User: The target is a putative translation initiation inhibitor from Alphaproteobacteria.

Target sequence: MRYAISSGSPFEKIGGYSRAIVDDDWVFISGTSGYVEGETEADDAVGQTKKALEIISSTLAEAGGGLRDIVSLRVYVARREDILDIAKHLGTVFQDPRPTNTTVTCGFVNDEIKVEIEVTARIRK

Starting nanobody: QVQLVESGGGLVQTGDSLRLSCAASGRTFGILIMGWFRQAPGKERELVAAIFVATGITYYADFAKGRFTISRDNAKNMLYLRMSSLKPEDTAVYYCAALVLQSSPSPANSITYWGQGTQVTVSS

Predicted complex (target, then binder):
């Protein structure tokens, strides 16, 4: 069975997107930023990583899973100087077997965003 | 950050026309979609019309088709809603909204900014 988890946006249907798609055991989560306008604790890349993972964890919980169900990560980073600190944090979050990871540098529309995380998960019973 | 300020609401009679305006300011580069929503007392906020900024493609709710026209002045960062043949059922607070892209072309990370709303009242 396939169903969507909403981003909560009033434009979602017009824009043709979802926060996540659940298809049987599989969960596909759109790129997620931890940036929060006006919050200083999400000012650095590790802080934004933590907040992105909180949102991802909440999304997975709506599907009946958790971070341990993640099989693949794609990590988009604004500055290459932040990559090692982000990787160190991810190493504390994910345990054996760890998800696959592709990390690249890129530009973001909002220059206060330092990291975005895209996730594929599989929830086994 | 995007700020939206609506104007043009008021009291009109059935059959009248009215044009709402919305001025957008701030980080407008990332605006993907702009739209008008309305909320009548005791009801949920509902889409009236929307426009994709880059293409000009428009969407209308069924109740708005044929009576309302959404348009945008790109140079002035102004959004408009021309409402004609107004009915008492159109009485509501009308909100300007903008979907602003943040981190990727995917709208899932986008933030929706809202204006404060402008009251439209249509008397019998």
């Amino acid at each position: 069975m396939r169903y969507a988890i909403s981003s909560g946006s009033p434009f979602e249907k017009i824009g043709g997107y979802s926060r996540a798609i659940v298809d049987d055991d599989w969960v596909f989560i759109s790129g997620t930023s931890g940036y929060v306008e006006g919050e200083t604790e999400a000012d650095d890349a590790v802080g934004q990583t933590k907040k992105a993972l909180e949102i991802i964890s909440s999304t997975l919980a709506e599907a009946g899973g958790g971070l341990r169900d993640i099989v693949s990560l794609r990590v988009y980073v604004a500055r290459r100087e932040d990559i090692l600190d982000i990787a160190k944090h991810l190493g504390t979050v994910f345990q054996d077997p760890r998800p696959t990871n592709t990390t690249v540098t890129c530009g973001f529309v909002n220059d206060e965003i330092k990291v975005e995380i895209e996730v594929t998960a599989r929830i086994r019973k | 950050q995007v700020q939206l300020v609506e104007s043009g609401g008021g009291l009109v009679q059935t059959g009248d026309s009215l044009r709402l305006s919305c001025a957008a300011s701030g980080r407008t580069f990332g605006i993907l979609i702009m739209g008008w929503f309305r909320q009548a007392p005791g009801k949920e906020r509902e889409l009236v019309a929307a426009i994709f900024v880059a293409t000009g493609i428009t969407y209308y709710a069924d109740f708005a088709k044929g009576r309302f026209t959404i348009s945008r002045d790109n140079a002035k960062n102004m959004l408009y809603l021309r409402m004609s043949s107004l009915k008492p059922e159109d009485t509501a607070v009308y909100y300007c909204a903008a979907l602003v892209l943040q981190s990727s072309p995917s709208p899932a990370n986008s933030i929706t900014y809202w204006g404060q709303g402008t009251q439209v009242t249509v008397s019998s």

What is the site like?

Expert: It is mostly loops. The target's Pro10, Phe11, Tyr17 and helical Ile14 offer hydrophobic surface, while its Glu37, Asn110, Glu116 and exposed backbone offer hydrogen bonds. The nanobody's CDR3 loop makes most contacts. All structures here are predicted, and every change in binding is computed from them rather than measured. Numbering is sequential along each chain, not by an antibody scheme.

User: What does Pro107Val/Asn109Tyr in CDR3 do?

Expert: Predicted affinity falls sharply. Originally, binder Pro107 rests against target Tyr17, and binder Asn109 hydrogen-bonds to the target's Glu116 and the backbone of Gly31 and Ser33. The variant has no reliable placement. A bulky tyrosine may not fit that polar niche, though either edit could be responsible.

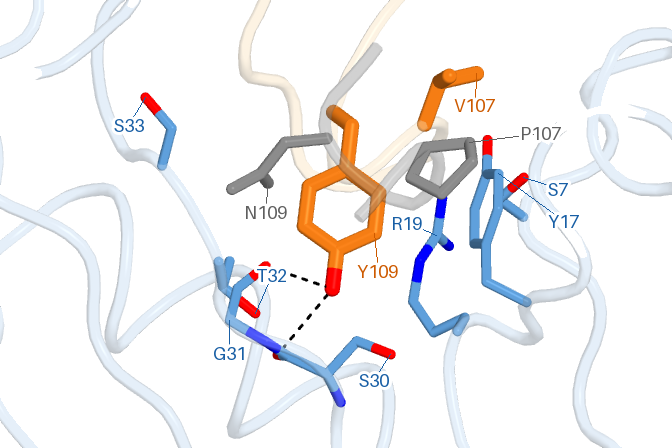
Pro107Val/Asn109Tyr near target Tyr17, Gly31 and Ser33, with old side chains gray, new ones orange and target residues blue. The close-ups each come from a single predicted structure, whose polar contacts are dashed; the text counts only contacts that most of the models share.

User: And Ser104Pro/Ile111Arg, in the same loop?

Expert: This variant is less likely to bind, by the model. Binder Ser104 only grazes target Glu116, and binder Ile111 has no steady partner, so their contacts explain little. The new pose is uncertain, perhaps because the loop changes shape.

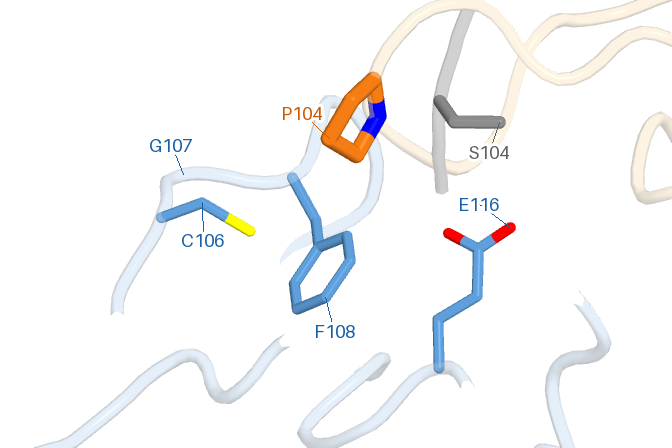
Ser104Pro beside target Phe108 and Glu116.

User: How about Leu99Met/Thr112Gln in CDR3?

Expert: Predicted binding is about the same, so the starting design stays. Methionine keeps leucine's contact with target Phe11 and reaches Tyr17. Glutamine, like threonine, lies against target Pro10 and Phe11, and adds a hydrogen bond to Ser9. Extra contacts need not improve a design.

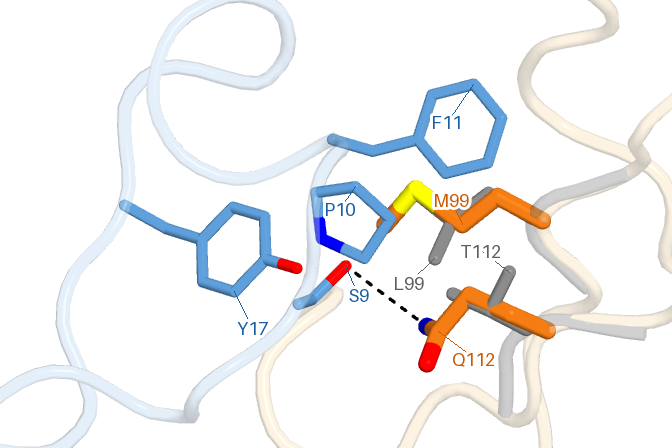
Leu99Met/Thr112Gln with target Ser9, Pro10, Phe11 and Tyr17.

User: What about Phe29Asn/Phe52Ile, in CDR1 and CDR2?

Expert: The model finds little difference, and neither edit is kept. Asparagine gives up phenylalanine's packing against target Val109, while isoleucine still covers target Ile14. New contacts from binder Pro105 and Ser106 may offset the loss.

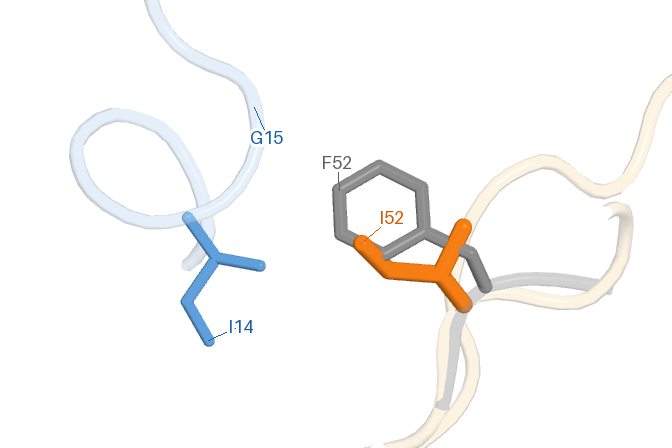
Phe52Ile near target Ile14 and Gly15.

User: How does Arg27Asn/Thr112Phe, in CDR1 and CDR3, fare?

Expert: It is predicted to bind worse. It removes an arginine that hydrogen-bonds to target Asn110 and forms a salt bridge with Asp111, and puts a large ring where threonine meets target Pro10 and Phe11. Lost charge or crowding could matter, but no dependable pose settles which.

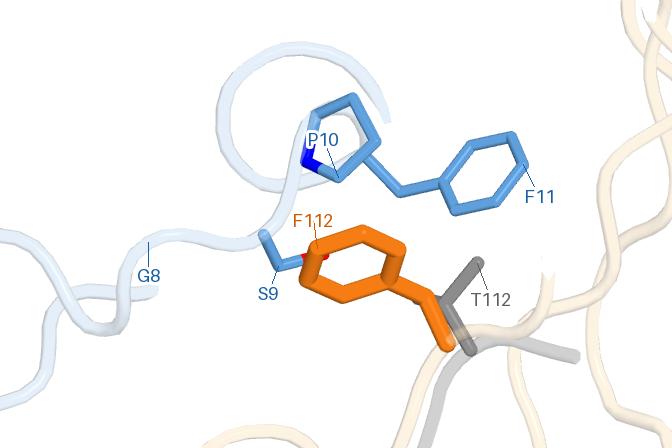
Thr112Phe beside target Ser9, Pro10 and Phe11.

User: What does Pro107Leu do alone?

Expert: Predicted affinity rises, making this the best design so far. Leucine meets target Tyr17, as proline does. Elsewhere, binder Arg27 gains a salt bridge to target Glu112, binder Ser104 a hydrogen bond to target Gly107's backbone, and binder Pro105 contact with target Tyr76. Leucine may cover Tyr17's ring better or let CDR3 settle differently.

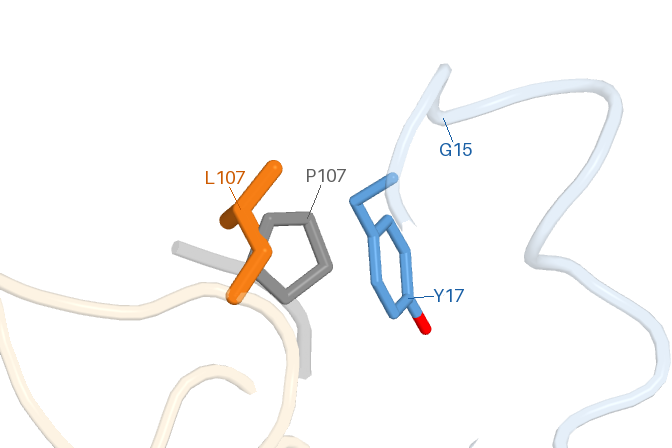
Pro107Leu with target Gly15 and Tyr17.

User: Building on that, what about Ser103Asp/Tyr113Leu in CDR3?

Expert: The pair is computed to be strongly unfavorable. Binder Ser103 and Tyr113 hydrogen-bond to target Glu116 and Glu37, respectively, and both hydroxyls are removed. The pose is unreliable, but aspartate plausibly also repels Glu116.

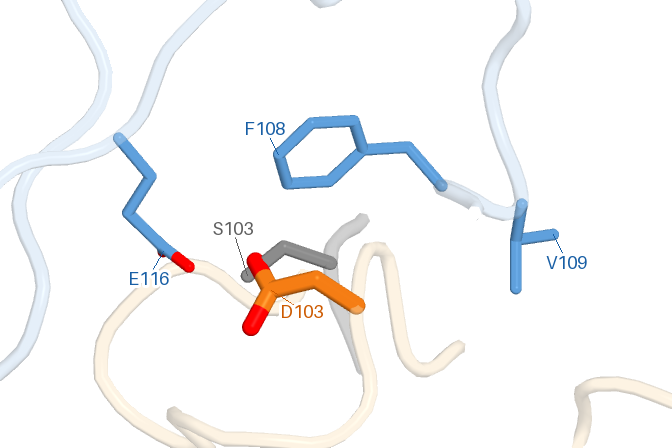
Ser103Asp near target Phe108, Val109 and Glu116.

User: And Ala98Pro/Leu99Val, at the base of CDR3?

Expert: By the model, binding is far less likely. Binder Ala98 skims target Phe11, and binder Leu99 packs against it. The variant cannot be placed with confidence; proline may distort the backbone, or valine may fall short of the ring.

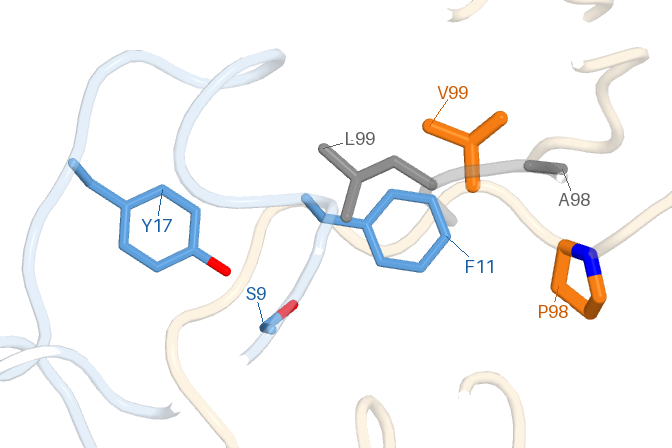
Ala98Pro/Leu99Val beside target Phe11 and Tyr17.

User: What happens with Leu32Tyr/Pro105Thr, in CDR1 and CDR3?

Expert: This variant is predicted to bind better, and both edits carry forward. Binder Pro105 touches target Tyr76, Phe108 and Glu116; threonine keeps the Tyr76 contact and hydrogen-bonds to Glu116. A hydroxyl suits that carboxylate, which may outweigh binder Arg27 losing its links to target Asn110 and Glu112. Neither residue at binder position 32 makes steady contact, though an indirect contribution remains possible.

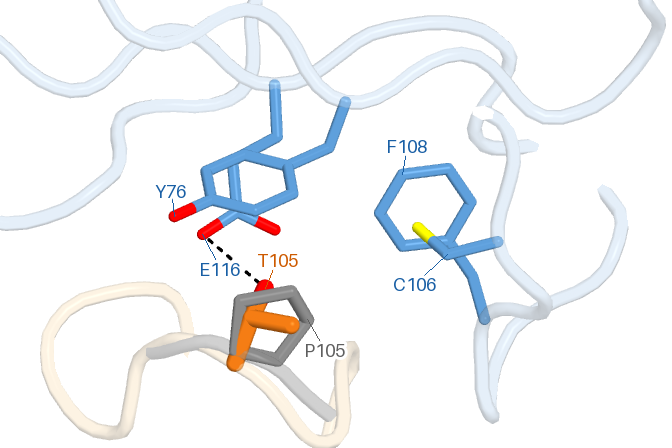
Pro105Thr with target Tyr76, Phe108 and Glu116.

User: What about Leu107Ala?

Expert: It is inferior by the score, so leucine stays. Alanine still touches target Tyr17, but binder Thr112 loses a hydrogen bond to target Ser9 present in the best design so far. A methyl group probably buries less of the aromatic ring.

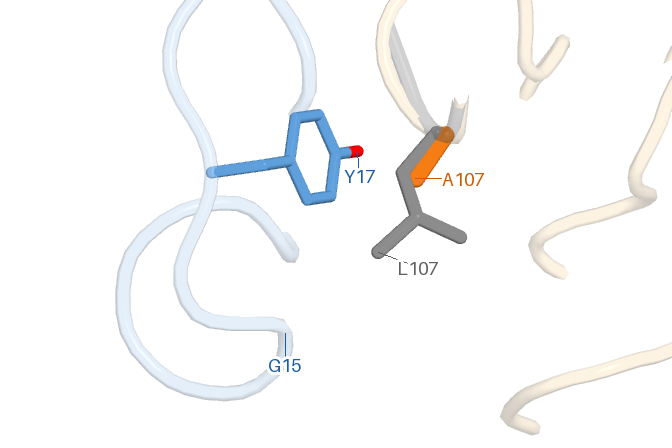
Leu107Ala near target Gly15 and Tyr17.

User: And Gly35Pro/Thr105Ser, in CDR1 and CDR3?

Expert: Predicted affinity falls steeply, and no trustworthy pose emerges. Binder Gly35 only brushes target Phe11, but proline there could disrupt the nanobody's fold. Serine could in principle keep threonine's bond to target Glu116 while offering Tyr76 less surface. The two effects cannot be separated.

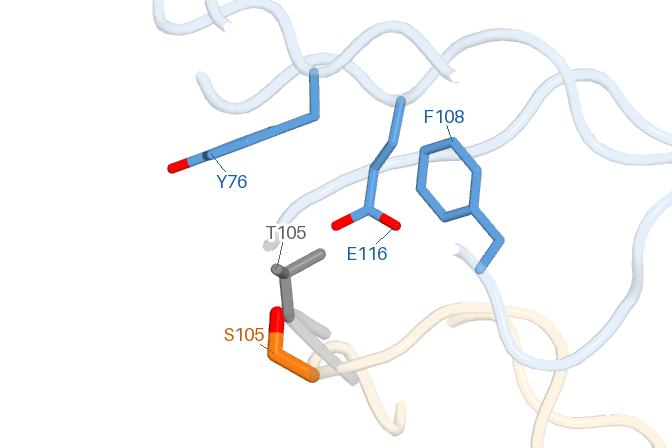
Thr105Ser beside target Tyr76, Phe108 and Glu116.

User: How does Ala98Trp/Thr105Lys do?

Expert: It is computed to be unfavorable. Tryptophan, like alanine, hardly reaches target Phe11. Lysine lies along target Tyr76, Cys106 and Glu116 but lacks threonine's hydrogen bond, and binder Thr112 loses its bond to target Ser9. These losses may outweigh contacts gained elsewhere, even with a positive charge beside the glutamate.

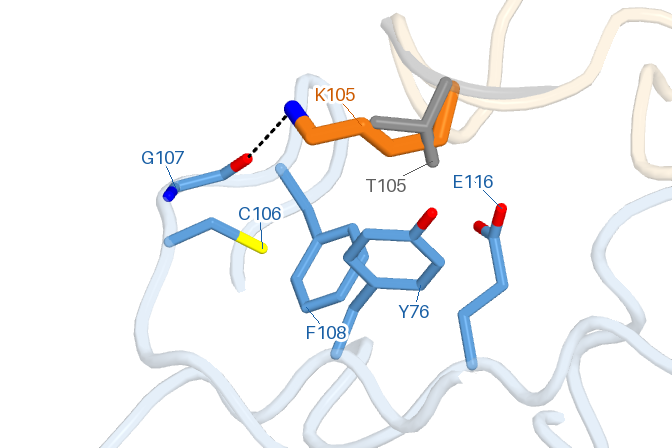
Thr105Lys with target Tyr76, Cys106 and Glu116.

User: What of Met34Leu/Ala50Asn, in CDR1 and CDR2?

Expert: Predicted affinity is essentially unchanged, and the edits are dropped. Leucine loses methionine's marginal contact with target Phe11. Asparagine meets target Ile14 more fully than alanine, and binder Ile33 joins it, but binder Tyr59 leaves Ile14 and binder Thr112 leaves target Pro10. It looks like an even trade.

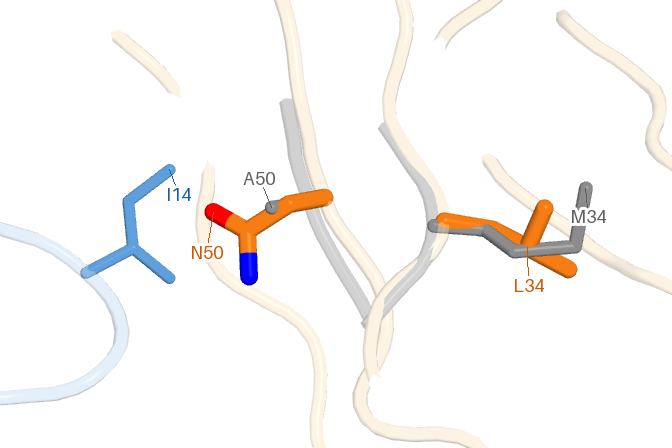
Met34Leu/Ala50Asn with target Ile14.

User: And Ala50Tyr/Ser103Met, in CDR2 and CDR3?

Expert: This pair is predicted to bind much worse. Methionine cannot replace serine's hydrogen bond to target Glu116, and tyrosine adds bulk where alanine just reaches target Ile14. With the pose unresolved, either could be the cause.

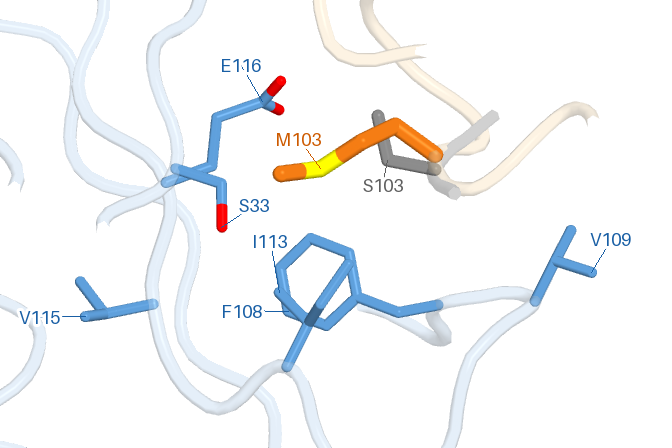
Ser103Met near target Phe108, Ile113 and Glu116.

User: What does Ser103Thr/Ser104Gly do?

Expert: It is superior by the score and becomes the best design so far. Threonine preserves serine's contact with target Phe108 and hydrogen bond to Glu116, adding packing against target Ile113 and Glu116 and a backbone-to-backbone bond with Val109. Binder position 104 stays peripheral. Binder Arg27 regains target Asn110 and Glu112, while binder Gln102 and Thr105 lose some packing. Threonine's methyl may fill spare room while glycine eases the turn, but neither edit is tested alone.

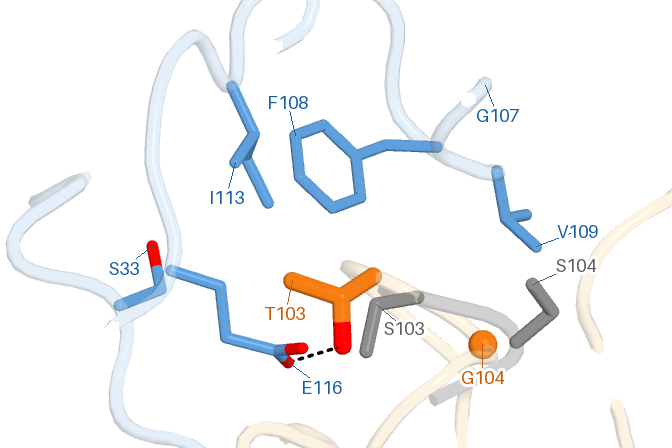
Ser103Thr/Ser104Gly beside target Phe108, Val109, Ile113 and Glu116.

User: How about Ile33Tyr/Gln102Phe, in CDR1 and CDR3?

Expert: The model makes it far less likely to bind. Tyrosine keeps isoleucine's contact with target Phe11 and adds Ile14 and Gly15. However, phenylalanine sits loosely, without glutamine's backbone pairing to target Val109 and Asn110 or its further hydrogen bond to Asn110. Binder Arg27, Phe52 and Leu101 also lose contacts, suggesting that one or both new rings shift the interface.

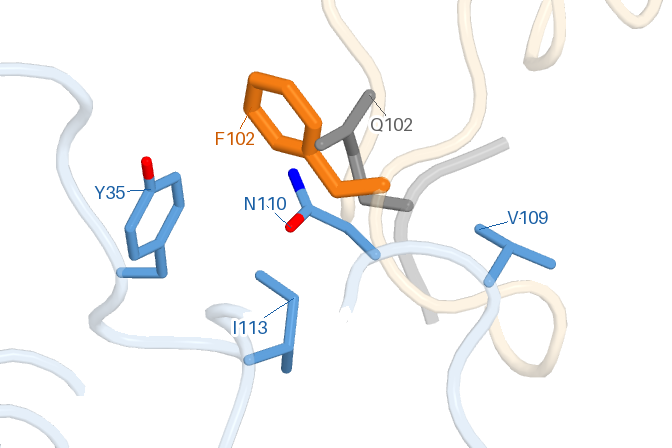
Gln102Phe with target Val109, Asn110 and Ile113.

User: Which design is best overall?

Expert: The one carrying Leu32Tyr/Ser103Thr/Ser104Gly/Pro105Thr/Pro107Leu. It is predicted to bind far better than the start, with a confidently modelled interface.

Its sequence: QVQLVESGGGLVQTGDSLRLSCAASGRTFGIYIMGWFRQAPGKERELVAAIFVATGITYYADFAKGRFTISRDNAKNMLYLRMSSLKPEDTAVYYCAALVLQTGTSLANSITYWGQGTQVTVSS

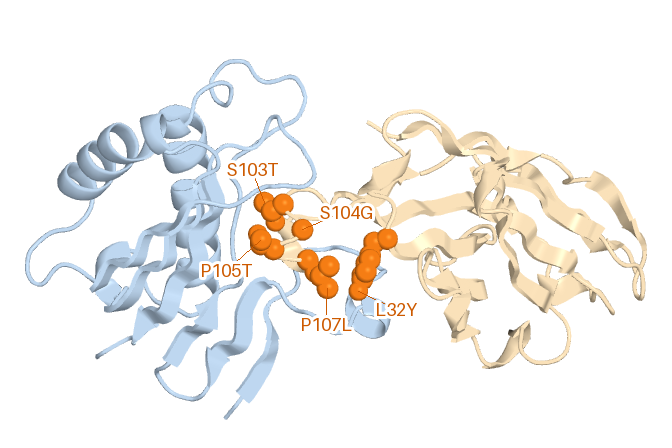
The whole complex, with the target pale blue, the binder pale orange and side chains that differ from the start as orange spheres.

User: What does this target want from a binder?

Expert: The predictions favor small, neutral hydrogen-bond donors around target Glu116, supplied by binder Thr103, Thr105 and Asn109. They also favor backbone pairing from binder Gln102 and Thr103 to the target's Val109–Asn110 stretch, with binder Arg27 and Tyr113 meeting other acidic residues.

On the hydrophobic side, they favor leucine at binder position 107, over proline or alanine, against target Tyr17. Binder Ile33, Phe37, Leu99, Thr112 and Trp114 cover target Pro10 and Phe11, while binder Phe52 and Tyr59 cover target Ile14.

The main cautions come from paired edits and are therefore tentative. In the binder, avoid an acidic or long side chain at 103, lysine at 105, aromatic rings at 102 or 109, and proline at 35, 98 or 104.